# Fitting a nanobody to an archaeal DUF371 protein

The target, a DUF371 domain-containing protein from Archaea: MEFVIHAKGHENVRALHKTTLEITKETYLTPRGDCIIGVSADKSMQDFPEEFKEKIRKSKRIIVEIEVEGIKDVVIGRGDERLILSHPTDIVIRKSDFICPRTLMIKANKGAKDINREIVEKLKNGANLTFRIIVE

The starting nanobody: EVQLVESGGGLVQAGGSLGLSCSASGLTGRIILAGWYRQAPGKQREFVARITSKGSTRYADTVKGRFTISRDNAKNTVYLQMNSLKPEDTAVYYCSSWTEDSRQYWGQGTLVTVSS

Computed backbone of the complex, before any changes:
């Protein structure tokens, strides 16, 4: 089961946060938001079908494909039965096991700092980003 | 050392078919995601198809209905069946794999030439 979110880069994308990675429906980004790789997302977790939310919560492996202008990076993490999956704007991937309303998945193997720097440079130039969530 | 080796490339006439395979050796972990990319002369590398370890597939729009990706998890091999080939499909085809730790590996590529 897959869900696709389209977002945009921003001149202030830095992608330097070691333990989290985020996309958001909000259009604003300052350099302090160093976990954010995409803004102006067209969907949030509120748009997840309930079947998809339940599959996320039960999954031991969630794959996120991040693609920008033909270049792909992959983040792998897991779900948890405690995931809320309802935040109206923000989607956060966490290397830790911390859960809040923004959390999509935990125990991820990458934070923003681990994302391919060629992708990050394209995002700084405003390139479009595809954020694809694969739950098996 | 991890190696991905493509095979099956060659010269084929338009409308024909060709099967590619990509064998992985030296792995220290499970392949989670595997796929095919291609690069035509003078163009950027483009996505063709990918498959997850559980068999979920995705295709580029330009190849849907003509190409089929599959895998044999026991052999760590990924296949690309290419049917109804067009001259526009001429490219070097690269396989790529992502292991459980999100490390990416690339093959050296295999040339497919489709003559008109």
């Amino acid at each position: 089961m897959e869900f696709v979110i389209h977002a945009k880069g921003h001149e202030n994308v830095r992608a330097l946060h070691k333990t989290t990675l985020e996309i958001t429906k909000e259009t604003y980004l300052t350099p302090r938001g160093d976990c954010i790789i995409g803004v102006s997302a067209d969907k949030s977790m509120q748009d997840f079908p309930e079947e998809f939310k339940e599959k996320i919560r039960k999954s031991k492996r969630i794959i996120v494909e991040i693609e920008v202008e033909g270049i792909k990076d992959v983040v792998i993490g897991r779900g948890d039965e405690r995931l809320i999956l309802s935040h109206p704007t923000d989607i956060v991937i966490r290397k830790s096991d911390f859960i809040c309303p923004r959390t999509l998945m935990i125990k991820a193997n990458k934070g923003a700092k681990d994302i391919n720097r060629e992708i990050v440079e394209k995002l700084k130039n405003g390139a479009n980003l595809t954020f694809r969530i694969i739950v098996e | 050392e991890v190696q991905l080796v493509e095979s099956g490339g060659g010269l084929v006439q338009a409308g024909g078919s060709l099967g590619l395979s990509c064998s992985a050796s030296g792995l220290t972990g499970r392949i989670i995601l595997a796929g095919w990319y291609r690069q035509a002369p003078g163009k950027q590398r483009e996505f063709v198809a990918r498959i997850t370890s559980k068999g979920s597939t995705r295709y580029a729009d330009t190849v849907k209905g003509r190409f089929t990706i599959s895998r044999d998890n026991a052999k760590n091999t990924v296949y690309l069946q290419m049917n109804s080939l067009k001259p526009e499909d001429t490219a070097v085809y690269y396989c790529s794999s992502w292991t459980e730790d999100s490390r990416q590996y690339w093959g050296q590529g295999t040339l497919v030439t489709v003559s008109s």

The site lies mostly on the target's strands, where hydrophobic Ile63, Val74, Ile76 and Ile134 sit among charged Glu65, Glu67, Lys72, Asp73 and Arg132. Target loops add Arg61, Asn109, Lys110 and Glu136. Numbering is sequential along each chain, not an antibody scheme.

All structures and outcomes here come from computer prediction, not experiment. Each design mutates the best nanobody so far, called the parent, and is compared with it.

## The strands and their edges

Problem: What does Ile32→Phe do in CDR1?

Solution: It is predicted to impair binding severely. Ile32 rests against target Arg61, Ile63 and Ile76, whereas the mutant has no reliable placement. The rigid ring may be too bulky here.

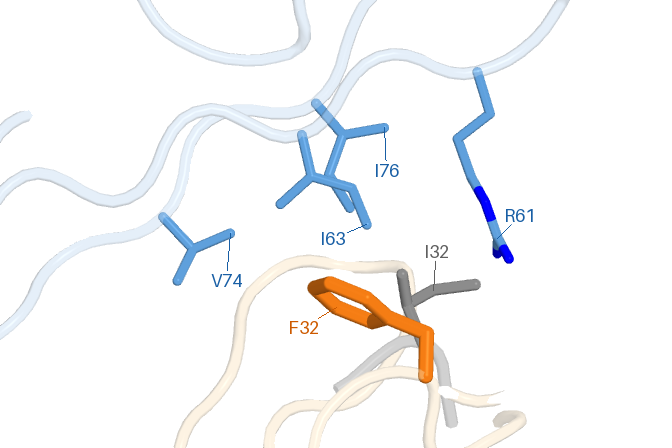
Ile32→Phe near target Arg61, Ile63, Val74 and Ile76, with the old side chain gray, the new orange and target residues blue. Throughout, dashed lines are the polar contacts of just the one model drawn; only those that persist from model to model count as bonds in the text.

Problem: How does Trp98→Asn fare in CDR3?

Solution: It comes out far behind in the prediction. Tryptophan covers target Lys72, Asp73 and Val74. Asparagine hydrogen-bonds to Lys72 and touches Val74 but leaves Asp73, and framework Tyr37 loses its bond to Lys72. A small amide apparently cannot replace the broad ring.

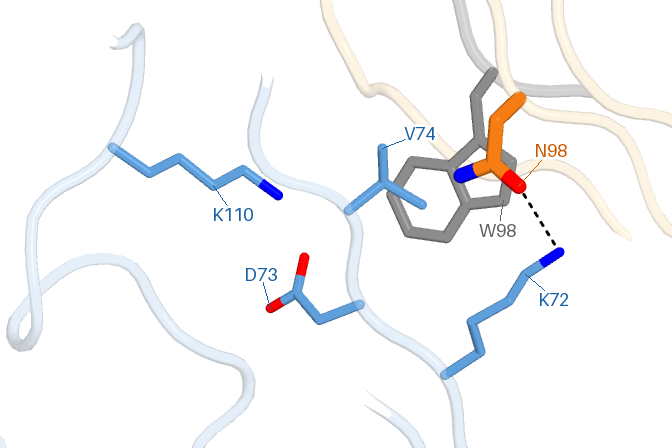
Trp98→Asn beside target Lys72, Asp73, Val74 and Lys110.

Problem: What about Lys54→Tyr in CDR2 with Glu100→Ser in CDR3?

Solution: The pair is predicted to be strongly deleterious. Lys54 leans on target Glu136; tyrosine also reaches Arg61, Ile63 and Val135. However, the nanobody's Thr52 loses Glu136, and position 100 loses its backbone bond to target Asn109. New contacts need not compensate for displaced ones.

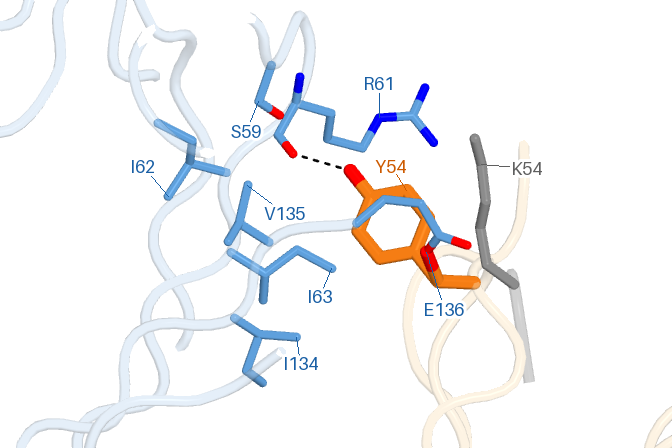
Lys54→Tyr with target residues including Arg61, Ile63 and Glu136.

Problem: What follows from Ile32→Leu with CDR2's Thr52→Ala?

Solution: This design is predicted to impair binding. Leucine keeps target Arg61 and Ile76 but misses Ile63, and alanine lacks threonine's hydroxyl for bonding to Glu136. Either loss could matter.

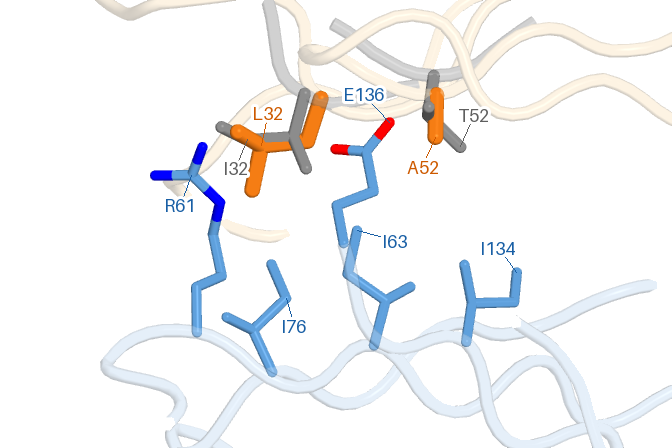
Ile32→Leu and Thr52→Ala near target Arg61, Ile63, Ile76 and Glu136.

Problem: How does Trp98→Arg compare?

Solution: It falls far behind in the prediction, with no dependable pose. Arginine could in principle pair with target Asp73, but it probably misses the ring's packing and may be repelled by Lys72.

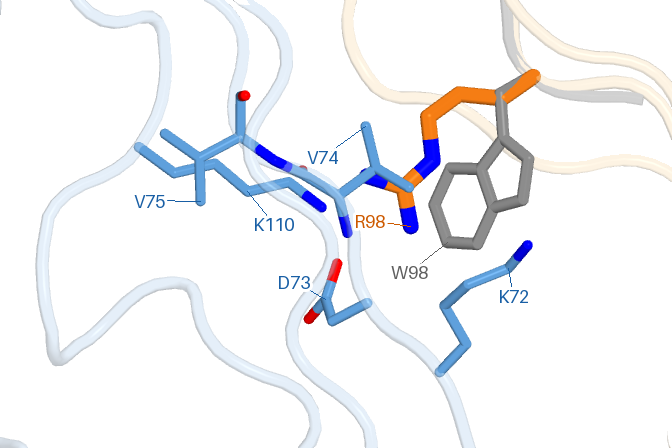
Trp98→Arg laid onto the parent's pose, near target Lys72, Asp73 and Val74.

## Around target Glu65 and Arg61

Problem: What happens with Leu33→Phe, Ser56→Asn and Ser102→Gly, one in each CDR?

Solution: Together they are predicted to improve binding, and this becomes the parent. Leu33 only grazes the target, whereas phenylalanine lies against Ile63, Glu65, Lys72 and Val74, plausibly filling a gap. Asn56 hydrogen-bonds to target Glu136, which serine hardly reaches. Gly102 trades serine's bonds to target Val74 and Asn109 for a backbone bond to Lys110. No single mutation can be credited.

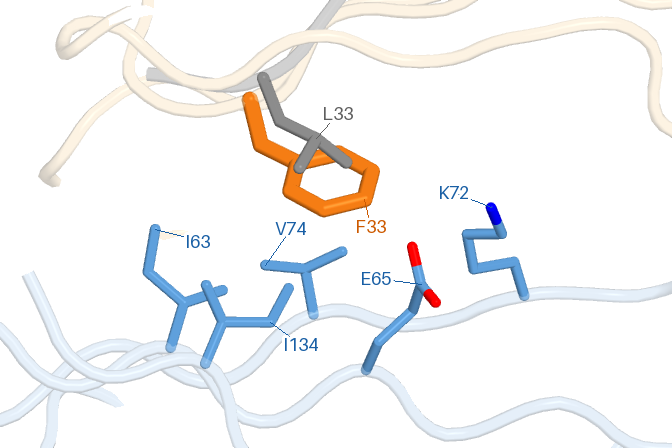
Leu33→Phe among target Ile63, Glu65, Lys72 and Val74.

Problem: What do Asn56→Ser and Arg58→Tyr do in CDR2?

Solution: They are predicted to be highly deleterious, and no convincing complex emerges. In the parent, Asn56 bonds to target Glu136, while Arg58 forms a salt bridge with Glu65. Tyrosine cannot supply that charge, a possible cause.

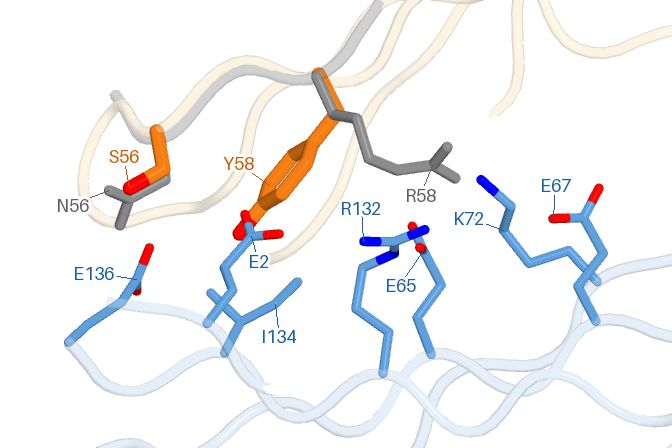
Arg58→Tyr and Asn56→Ser laid onto the parent's pose, near target Glu65, Arg132 and Glu136.

Problem: How do Gly29→Tyr and Arg30→Pro fare in CDR1?

Solution: They come out ahead in the prediction and are carried forward. Neither new residue touches the target steadily. Arg30 sits near target Arg61, so removing it may relieve repulsion, and the nanobody's Glu100 now forms a salt bridge with Arg61. Altered loop shape could also contribute.

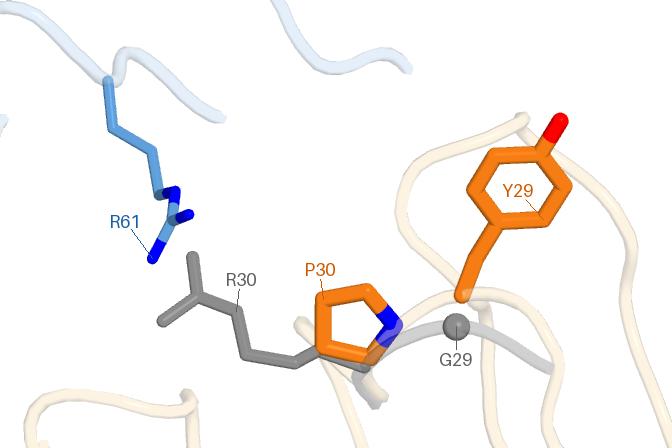
Arg30→Pro and Gly29→Tyr with target Arg61.

Problem: What if Ile32→Leu and Thr52→Ala are combined with Arg58→Asn?

Solution: The trio is predicted to impair binding greatly. Its pose is uncertain, so we can only infer a cause: it repeats an unfavorable pair and removes the charge facing target Glu65.

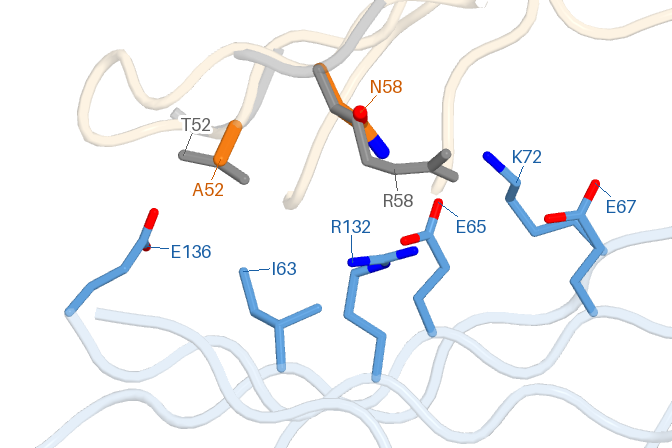
Arg58→Asn and Thr52→Ala laid onto the parent's pose, near target Glu65, Arg132 and Glu136.

Problem: What does Arg58→Glu do alone?

Solution: It lands far behind in the prediction. Arginine pairs with target Glu65 despite nearby positive Lys72 and Arg132. Glutamate pairs with Arg132 instead but faces Glu65's negative charge. Complementing the acid seems to matter more.

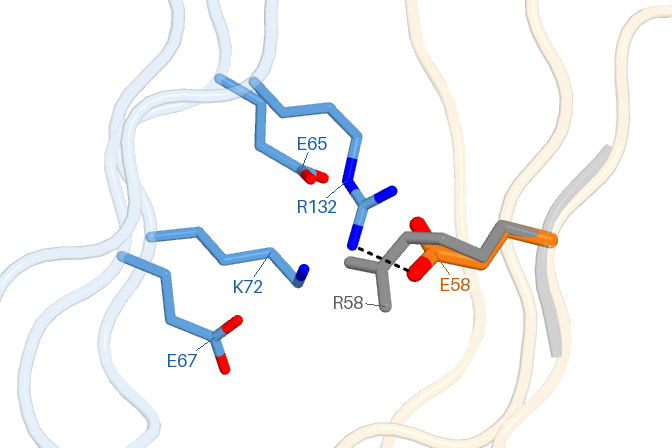
Arg58→Glu among target Glu65, Glu67, Lys72 and Arg132.

Problem: What about Phe33→Leu, Thr52→Ile and Trp98→Tyr?

Solution: The combination is predicted to be deleterious. Leucine loses target Ile63 and Lys72. Isoleucine touches target Ile63 and Ile134 but cannot hydrogen-bond to Glu136. Tyrosine still covers target Asp73 and Val74, exchanging a bond to Asp73 for one to Lys72's backbone. The smaller side chains at 33 and 98 may fit less fully.

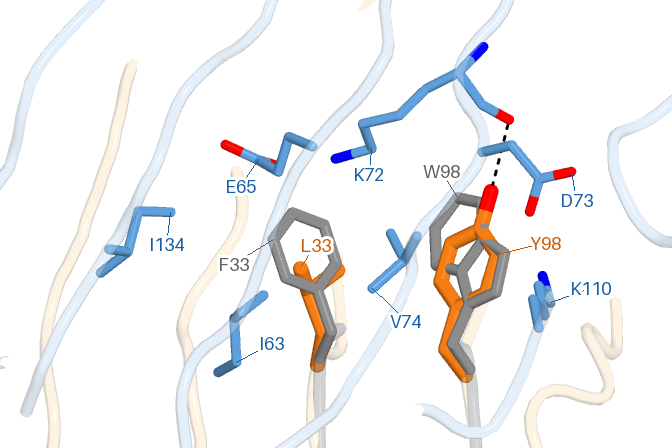
Phe33→Leu and Trp98→Tyr near target Ile63, Lys72, Asp73 and Val74.

Problem: How does Arg58→Tyr fare with Trp98→Phe?

Solution: The prediction puts it far behind, without a trustworthy pose. Tyrosine lacks the charge for target Glu65, and phenylalanine lacks the ring NH that can bond to Asp73. Their effects cannot be separated.

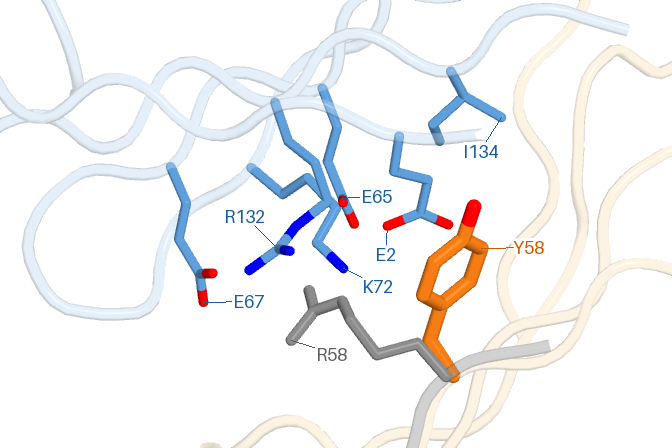
Arg58→Tyr laid onto the parent's pose, near target Glu65, Glu67 and Arg132.

## The CDR3 loop

Problem: What is the effect of Glu100→Asn?

Solution: It is predicted to be neutral, and the parent stays. The salt bridge to target Arg61 disappears while the backbone bond to Asn109 remains, suggesting that the bridge adds little.

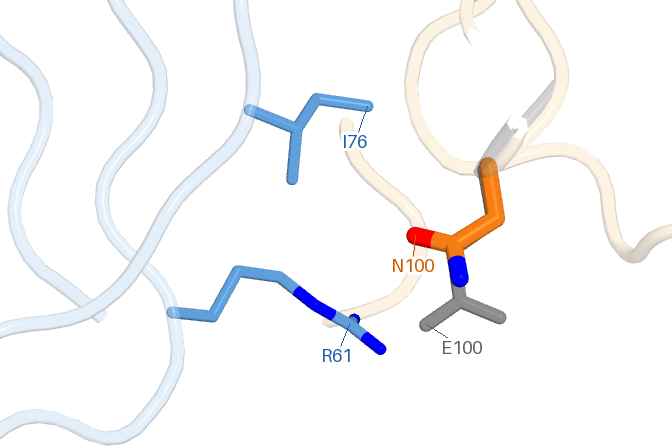
Glu100→Asn near target Arg61 and Ile76.

Problem: And Gly102→Thr?

Solution: A large impairment of binding is predicted, with no settled pose. Glycine's backbone bonds to target Lys110. Since serine fits here in the starting design, threonine's extra branch may crowd the contact or strain the loop.

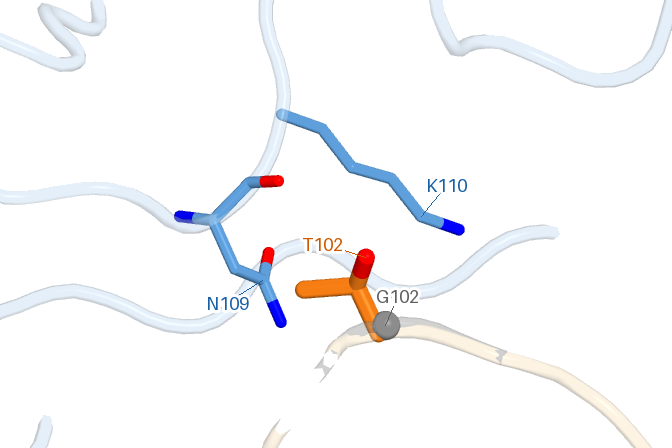
Gly102→Thr laid onto the parent's pose, beside target Asn109 and Lys110.

## CDR2 and its neighbors

Problem: What does Lys54→Gly do?

Solution: It is predicted to be beneficial and gives a new parent. Lysine merely rests against target Glu136, whereas glycine's backbone hydrogen-bonds to it. The nanobody's Ser53 also bonds to Glu136, and its Asn56 meets target Ile134. Removing the side chain may let the loop settle better.

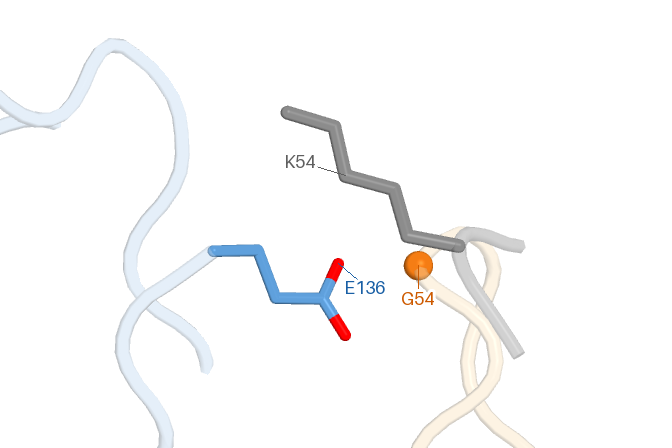
Lys54→Gly beside target Glu136.

Problem: What comes of Phe33→His, CDR2's Arg50→Leu and CDR3's Thr99→Asp?

Solution: They come out far behind in the prediction, with no credible placement. Histidine is more polar than the ring lying on target Ile63 and Val74, leucine forfeits Arg50's salt bridge to Glu65, and aspartate adds charge where threonine scarcely meets target Ile76 and Asn109. Any of these could contribute.

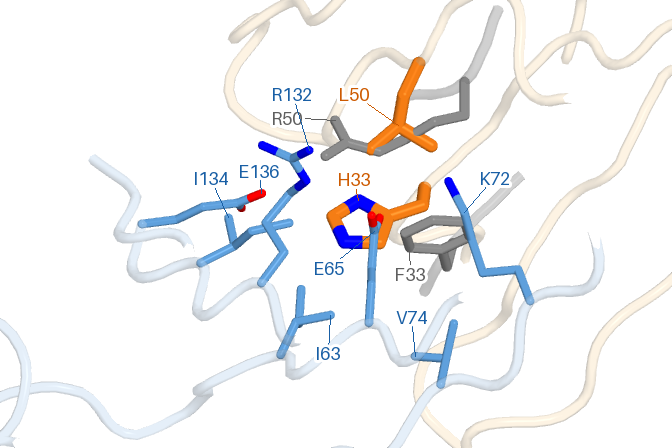
Phe33→His and Arg50→Leu laid onto the parent's pose, near target Ile63, Glu65 and Val74.

## What this target asks of a binder

The best design carries Gly29→Tyr, Arg30→Pro, Leu33→Phe, Lys54→Gly, Ser56→Asn and Ser102→Gly. It comes out far ahead of the start in the prediction, with a confidently modelled interface.

Its sequence: EVQLVESGGGLVQAGGSLGLSCSASGLTYPIIFAGWYRQAPGKQREFVARITSGGNTRYADTVKGRFTISRDNAKNTVYLQMNSLKPEDTAVYYCSSWTEDGRQYWGQGTLVTVSS

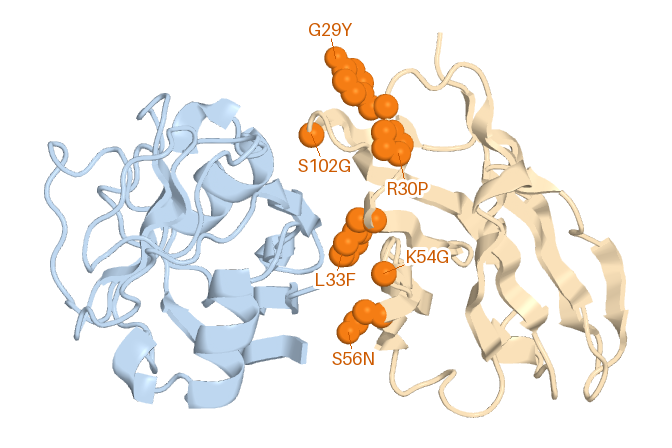
The final complex, with the target pale blue, the nanobody pale orange and side chains that differ from the start as orange spheres.

The predictions favor well-fitted hydrophobic side chains over the target's strands: Ile32 on Ile63 and Ile76, Phe33 on Ile63 and Val74, and Trp98 across Lys72, Asp73 and Val74. They favor positive charge facing target Glu65, from Arg58 and probably Arg50. Target Glu136 appears to suit compact hydrogen-bond donors, namely Thr52, Ser53 and the Gly54 backbone. Near target Asn109 and Lys110, the backbones of nanobody positions 100 and 102 make the bonds, and position 100 tolerates losing its charge.

The predictions argue against phenylalanine at 32, asparagine or arginine at 98, glutamate at 58 and threonine at 102. They may also disfavor positive charge near target Arg61, though that evidence, like the case for Phe33, Arg50 and Thr52, comes only from combined mutations.